Engineer: The target is a helix-turn-helix domain-containing protein from Rhizobium: MVFFDRSEAFLCHELVSVNYYLRGEGFDDTQSYMRPPPRLLVAARLLLGQTQTEVAADSGISAKSIFKAENGTAGIVSVEKLMRHYAAKGVSFIEPGSKQGWGIQTDFLQNDYDTESATLGQ

The starting nanobody, numbered sequentially like the target, is: QVQLVETGGGLVQPGGSLKLSCAASGSLSDDTDVGWYRQAPGKQRELVATMFSDGSIDSEDSVKGRFTISRDNAKNTVYLQMNSLKPEDTAVYYCNANDPNEVIPNYWGQGTQVTVSS

Modelled complex:
Amino acid sequence: MVFFDRSEAFLCHELVSVNYYLRGEGFDDTQSYMRPPPRLLVAARLLLGQTQTEVAADSGISAKSIFKAENGTAGIVSVEKLMRHYAAKGVSFIEPGSKQGWGIQTDFLQNDYDTESATLGQ
Amino acid sequence: QVQLVETGGGLVQPGGSLKLSCAASGSLSDDTDVGWYRQAPGKQRELVATMFSDGSIDSEDSVKGRFTISRDNAKNTVYLQMNSLKPEDTAVYYCNANDPNEVIPNYWGQGTQVTVSS
Repeated sequence: MVFFDRSEAFLCHELVSVNYYLRGEGFDDTQSYMRPPPRLLVAARLLLGQTQTEVAADSGISAKSIFKAENGTAGIVSVEKLMRHYAAKGVSFIEPGSKQGWGIQTDFLQNDYDTESATLGQ
Repeated sequence: QVQLVETGGGLVQPGGSLKLSCAASGSLSDDTDVGWYRQAPGKQRELVATMFSDGSIDSEDSVKGRFTISRDNAKNTVYLQMNSLKPEDTAVYYCNANDPNEVIPNYWGQGTQVTVSS
């Protein structure tokens, strides 16, 4: 027995898109729901050497929202916007595993201590 | 760099009032958000009230209508007027400032004890 209204065809289009996305990434969509703790949002900003005001200017996210995210009182949308901003700046967060906690990495701090220290001495 | 020092805590009976003060050692910028947090024994620190630089205020629901945050920029001082105090308000109260123009933006005070008991 087939009992459909017209919205079902529309919903099928959206479901196919979601399936394709998940298969294309080879993965688990939980990435969009796993949010780093506030400490790691602070760490990301420090890795870029920026103030909350400077992140606001670069991202279009208000300084108030950034403060709330770093203080643990922001809504989900603000944290997700901030995560996307940091990802575009080369800072990514690593979800915890059974033997390790949350992590953070960059695509721009590639020099080791000795090499980095030599350039800082300037 | 800026240091915050809270005063005005103490023992008070239920229904009583206290006014907490938080003196800053230096000038707080116009962009600085100020606030009060509290930590009861065995609990995590929680927001009481924040006054954002735009003048808006966020407060915990349980203190709305009873607690009022204010600031006096000329004196570099933040206040928390606490009325209709309840035993559940017993905690160490901490002053906080957040200057969004600093890389390390948060400053915390050492805390002042408020005890509400008959």

Analyst: All structures here are computed, as is every verdict on whether binding rises, falls or holds.

Engineer: What does the nanobody's Phe52 to Glu, in CDR2, do?

Analyst: It is predicted to be severely damaging. Phe52 rests against the target's Lys64, Phe67 and Lys68, and the mutant has no reliable pose. A negative charge near two lysines apparently cannot replace that aromatic packing.

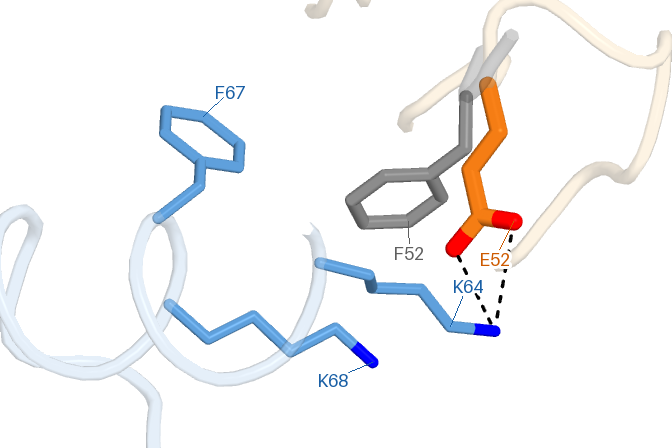
Phe52 to Glu beside target Lys64, Phe67 and Lys68, with the old side chain gray, the new orange and the target blue. Here and below, any dashes link polar atoms that lie close in one sampled model; a bond that most other predictions lack is treated as absent in the text.

Engineer: And Phe52 to Arg, with Val103 to Ile in CDR3?

Analyst: This mutant scores far below the baseline, still the starting design. Its placement is uncertain. Val103 bonds to target Arg45 through its backbone, which isoleucine could also do, so I suspect the lost ring and the positive charge near lysines.

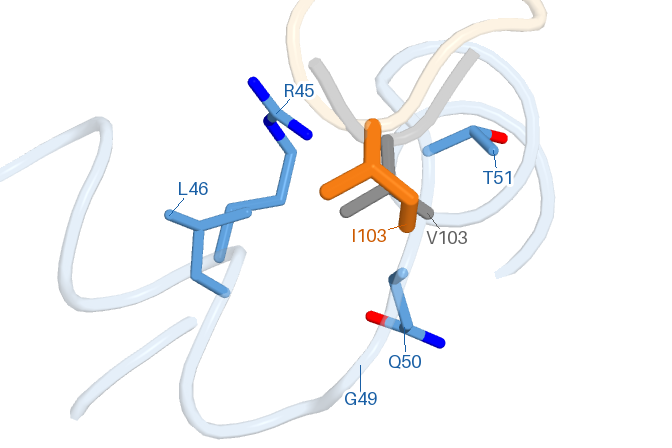
Val103 to Ile, with target Arg45, Leu46, Gly49, Gln50 and Thr51.

Engineer: How does Asp58 to Val fare in CDR2?

Analyst: It underperforms in silico. Asp58 forms a salt bridge with target Lys68, and the mutant cannot be placed dependably. Perhaps the small, branched valine offers nothing in exchange for that bridge.

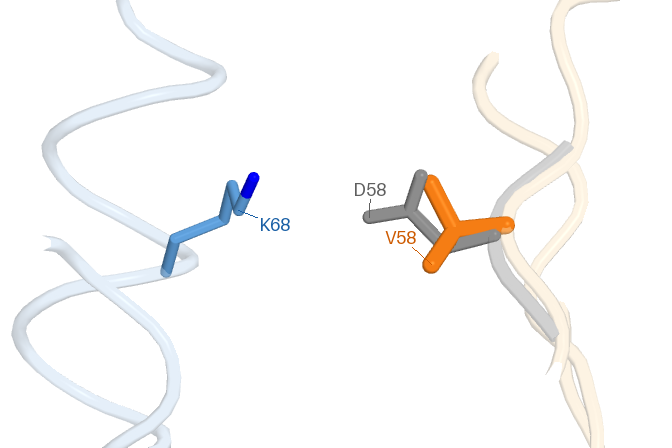
Asp58 to Val, overlaid on the baseline's pose, near target Lys68.

Engineer: What about Ile104 to Leu in CDR3?

Analyst: That replacement is predicted to be advantageous and enters the baseline. Both side chains lie against target Leu46. Leucine branches farther from the backbone and may fit that hydrophobic neighbor better.

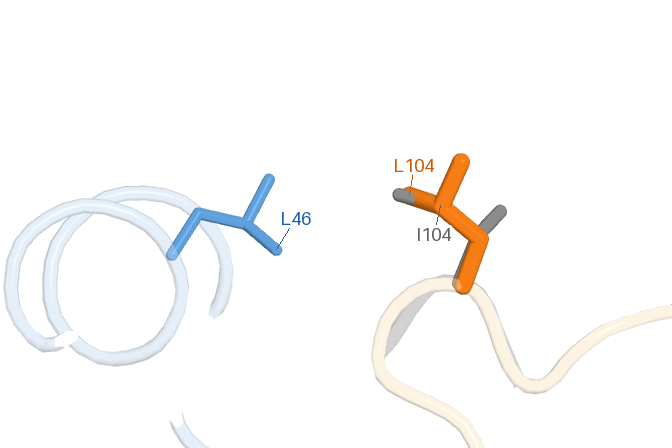
Ile104 to Leu beside target Leu46.

Engineer: Suppose Ser56 to Glu in CDR2 comes with Pro105 to His in CDR3?

Analyst: The pair scores below the baseline. Ser56's hydrogen bond to target Lys64 becomes a salt bridge, but His105 gives up proline's packing against target Gln52. Nanobody Asn96 and Asn106 gain hydrogen bonds to target Asn71, while Asp33 leaves target Phe67 and Phe52 leaves target Lys68. The new polar contacts seem not to repay the lost packing.

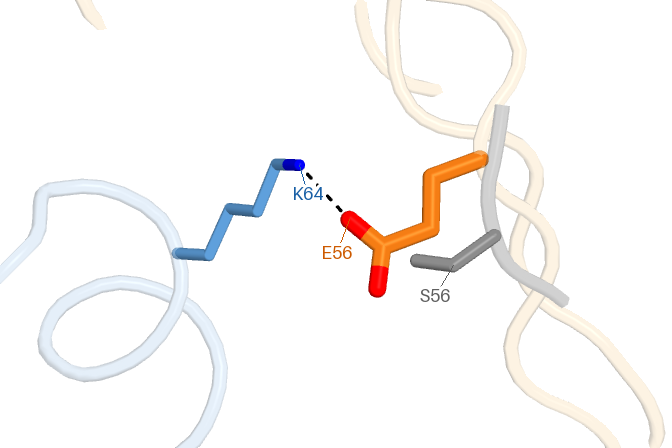
Ser56 to Glu beside target Lys64.

Engineer: What happens with Pro100 to Tyr and Pro105 to Leu, both in CDR3?

Analyst: They underperform badly in silico, leaving no trustworthy pose. Both prolines touch target Gln52, and Pro100's backbone hydrogen-bonds to target Gln52 and Thr53. Proline restricts backbone motion, so losing either or both may unsettle the loop.

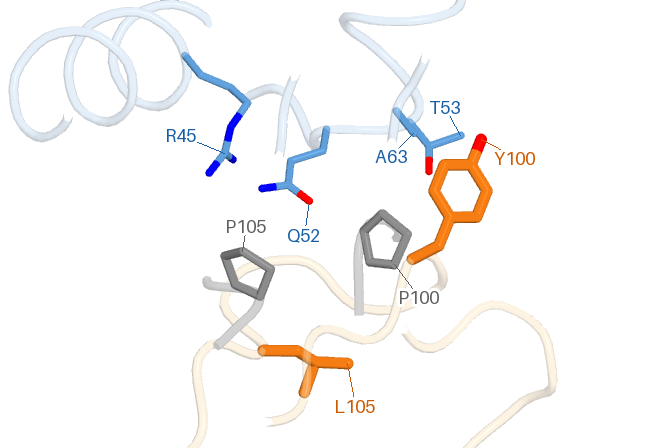
Pro100 to Tyr and Pro105 to Leu, overlaid on the baseline's pose, with target Arg45, Gln52, Thr53 and Ala63.

Engineer: And Phe52 to Tyr together with Asp58 to Tyr?

Analyst: This mutant outperforms the baseline in silico and replaces it. Tyr52 preserves the ring's packing on target Lys64, Phe67 and Lys68. Tyr58 loses the Lys68 salt bridge and finds no lasting partner. The bridge therefore looks dispensable, though the contacts don't explain the gain.

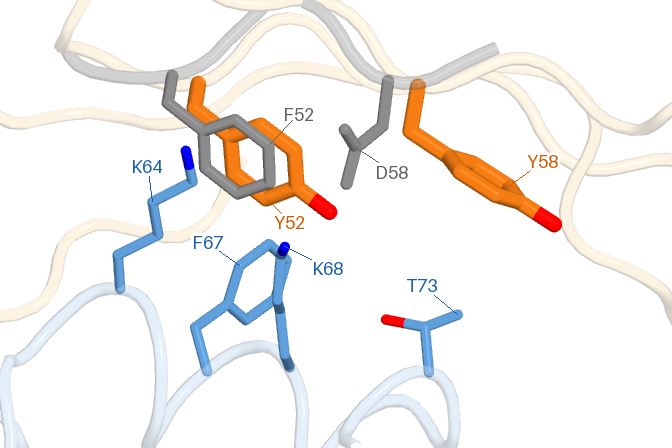
Phe52 to Tyr and Asp58 to Tyr, with target Lys64, Phe67, Lys68 and Thr73.

Engineer: What if Tyr52 to Phe is paired with Ile57 to Thr, also in CDR2?

Analyst: That scores above the baseline, and both are kept. Phe52 holds the same target partners, so the hydroxyl appears unnecessary, and neither residue at 57 engages the target steadily. Nanobody Tyr37 now packs against target Asn71, and Thr50 against target Phe67. Meanwhile Asp33 loosens from Phe67, and Pro100 and Pro105 from target Gln52. The interface may be settling differently, but neither replacement can be credited alone.

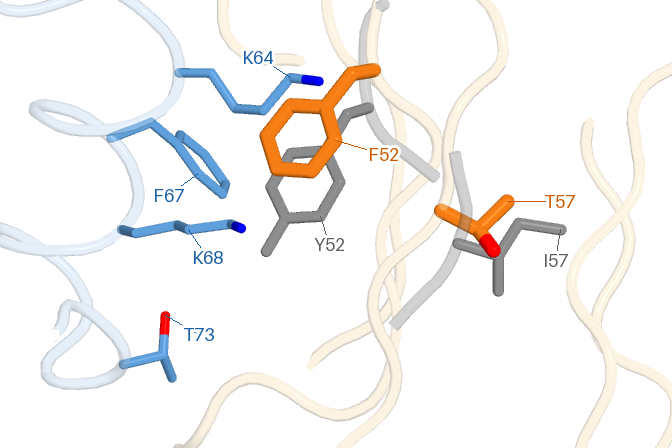
Tyr52 to Phe and Ile57 to Thr, with target Lys64, Phe67, Lys68 and Thr73.

Engineer: How about Asp54 to Glu in CDR2, plus Leu104 to Tyr?

Analyst: The combination is predicted to be very damaging. Yet position 54 keeps its salt bridge to target Lys64, and 104 still meets target Leu46. The contacts leave this unexplained, though a longer acid or an added hydroxyl might fit poorly.

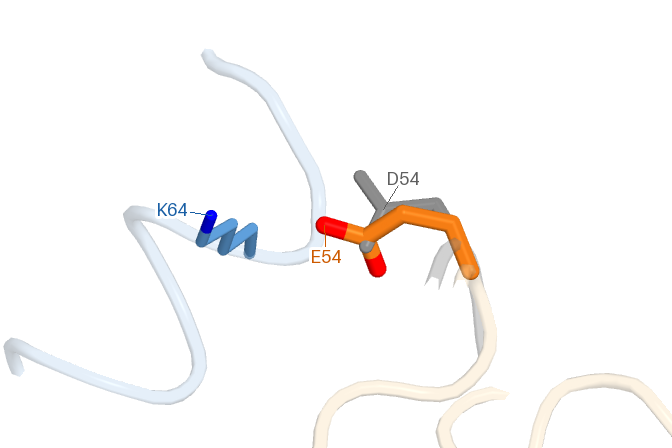
Asp54 to Glu beside target Lys64.

Engineer: And Asp33 to Asn in CDR1, with Asn98 to Lys in CDR3?

Analyst: This mutant falls far below the baseline in silico. No credible pose emerges. Asp33 only grazes target Phe67, whereas Asn98 packs against it and hydrogen-bonds to target Gln52. Exchanging that compact amide for a long, charged chain is the likelier cause.

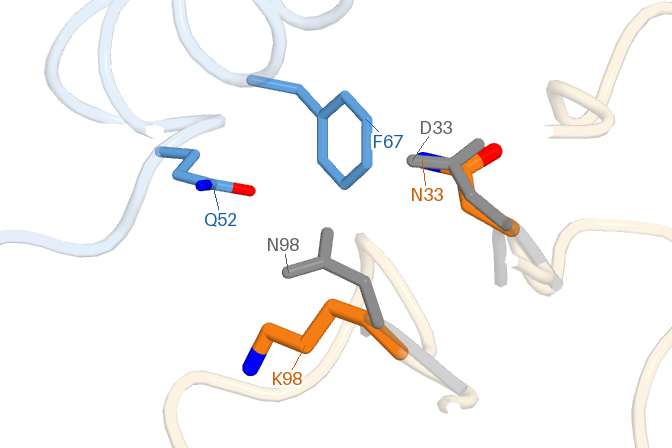
Asn98 to Lys and Asp33 to Asn, overlaid on the baseline's pose, with target Gln52 and Phe67.

Engineer: Does Ser29 to Asn in CDR1 matter?

Analyst: It is predicted to be tolerated, scoring about level, and the baseline keeps serine. Neither residue has a persistent target contact, which probably explains the indifference.

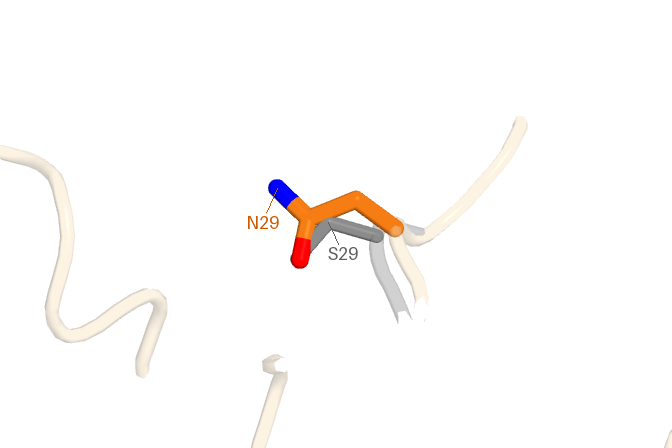
Ser29 to Asn, with no target residue close enough to draw.

Engineer: What comes of Asp33 to Tyr and Val34 to Met in CDR1?

Analyst: Together they are predicted to be advantageous and join the baseline. Tyr33 packs against target Phe67, which aspartate only brushed, and framework Leu47 now reaches Phe67 too. Position 34 stays off the target. Enclosing that ring plausibly helps, although methionine could contribute from within the nanobody.

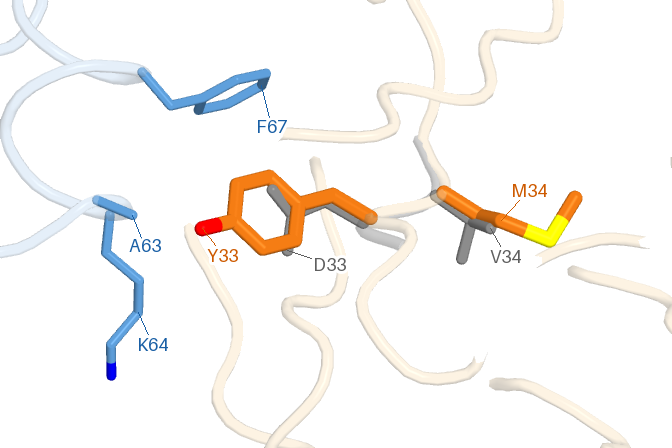
Asp33 to Tyr and Val34 to Met, with target Ala63, Lys64 and Phe67.

Engineer: And Phe52 to Leu alongside Pro105 to Tyr?

Analyst: They score far below the baseline. The model cannot settle on a pose. Leucine is hydrophobic but lacks the flat face that Phe52 lays against target Lys64, Phe67 and Lys68. Pro105 only skims target Arg45 and Gln52 but may shape CDR3, so either loss could be responsible.

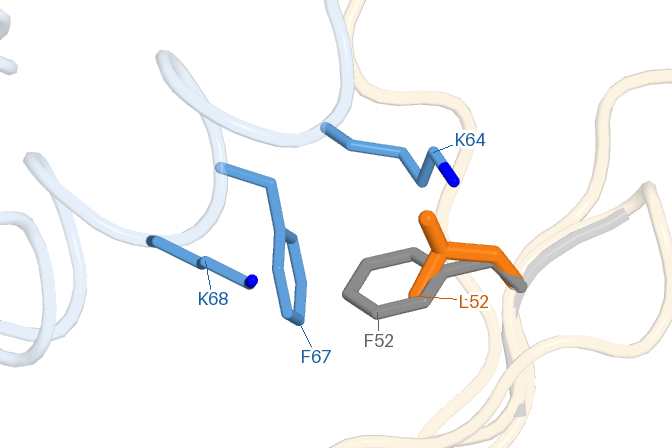
Phe52 to Leu, overlaid on the baseline's pose, with target Lys64, Phe67 and Lys68.

Engineer: What about Tyr33 to Ala with Asp54 to Lys?

Analyst: The predicted damage is large. Ala33 no longer reaches target Phe67, and Lys54 forfeits the salt bridge to target Lys64, which a like charge would tend to repel. Nanobody Asn98 also loses its hydrogen bond to target Gln52.

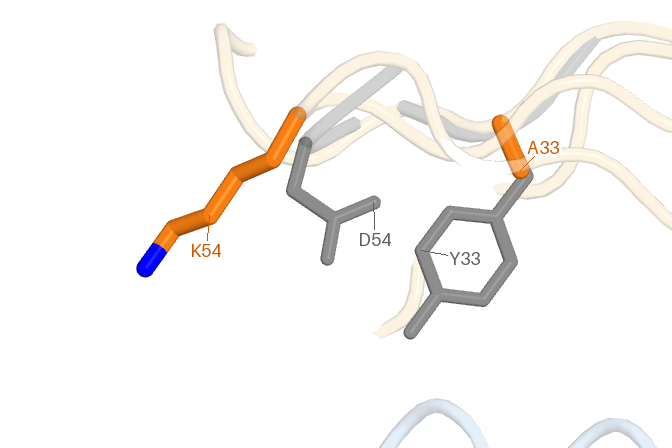
Tyr33 to Ala and Asp54 to Lys, with the old binder overlaid on the new pose and no target residue close enough to draw.

Engineer: How do Tyr58 to Phe and Leu104 to Phe compare?

Analyst: The pair is predicted to be roughly neutral, so the baseline stands. Tyr58 by now rests against target Thr73; Phe58 keeps that contact and adds target Lys68. Phe104 still meets target Leu46. Unless the effects cancel, 58 needs no hydroxyl and 104 has room for a ring.

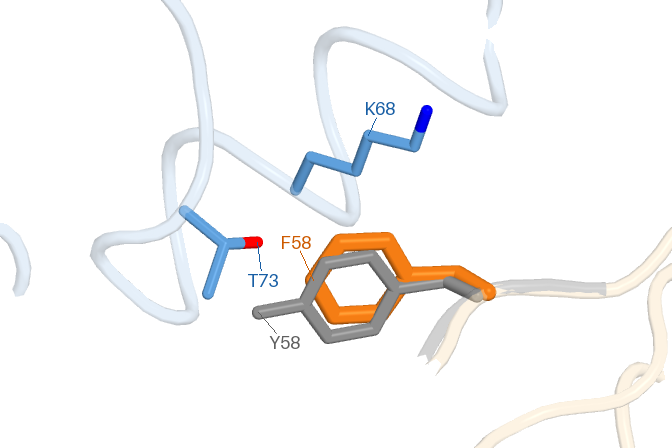
Tyr58 to Phe, with target Lys68 and Thr73.

Engineer: And Tyr33 to Lys alone?

Analyst: It underperforms sharply in silico. Lysine still lies against target Phe67, but nanobody Asn98's hydrogen bond to target Gln52 disappears. A flexible, charged chain seems a poor substitute for the ring, which may also help position Asn98.

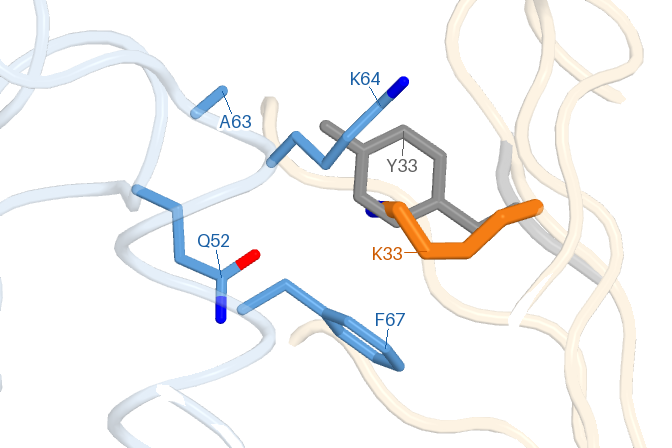
Tyr33 to Lys, with target Gln52, Ala63, Lys64 and Phe67.

Engineer: What does Asn98 to Asp do?

Analyst: It scores below the baseline. Asp98 retains the packing on target Phe67 but loses the hydrogen bond to target Gln52. Aspartate has a similar shape but is charged and lacks the amide's donor group, suggesting that the neutral amide matters.

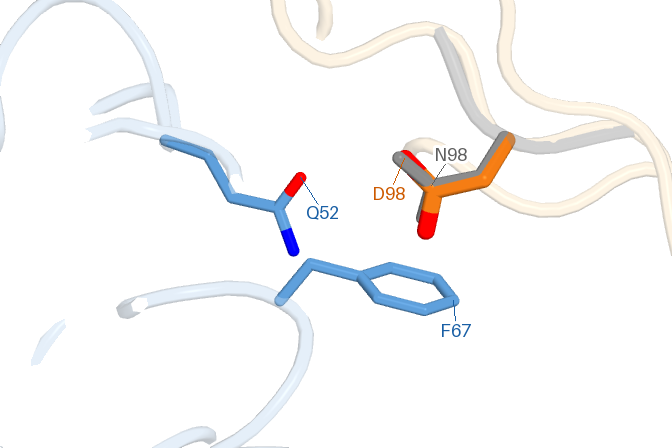
Asn98 to Asp, with target Gln52 and Phe67.

Engineer: Which design comes out best overall?

Analyst: The one carrying Asp33 to Tyr, Val34 to Met, Ile57 to Thr, Asp58 to Tyr and Ile104 to Leu. It scores far above the start, with a confidently predicted interface: QVQLVETGGGLVQPGGSLKLSCAASGSLSDDTYMGWYRQAPGKQRELVATMFSDGSTYSEDSVKGRFTISRDNAKNTVYLQMNSLKPEDTAVYYCNANDPNEVLPNYWGQGTQVTVSS

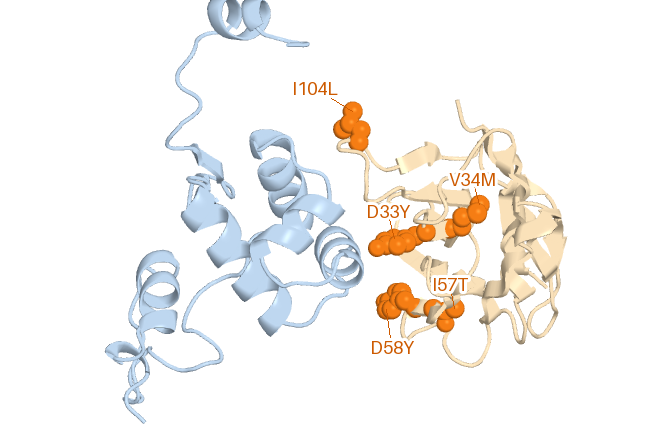
The whole final complex, with the target pale blue, the nanobody pale orange and side chains differing from the start as orange spheres.

Engineer: So what does this target want from a binder?

Analyst: The predictions favor enclosing the target's helical Phe67 with nanobody Tyr33, Leu47, Thr50, Asn98 and a ring at 52, either Phe or Tyr. Nanobody Asp54 and Ser56 supply polar partners for target Lys64, Tyr37 bonds to target Asn71, and an aromatic at 58 suits target Thr73.

In CDR3 they favor Asn98's amide for target Gln52 and leucine at 104 for target Leu46, with phenylalanine apparently acceptable. They also preserve Pro100's backbone bonds to target Gln52 and Thr53, Asn101's bond to Thr53, and Val103's backbone bond to target Arg45.

They disfavor Glu at 52, Lys at 33, Val at 58 and Asp at 98. Mutants with Arg or Leu at 52, or with Asp54, Pro100 or Pro105 replaced, also score poorly, though always with a second replacement that could share the blame.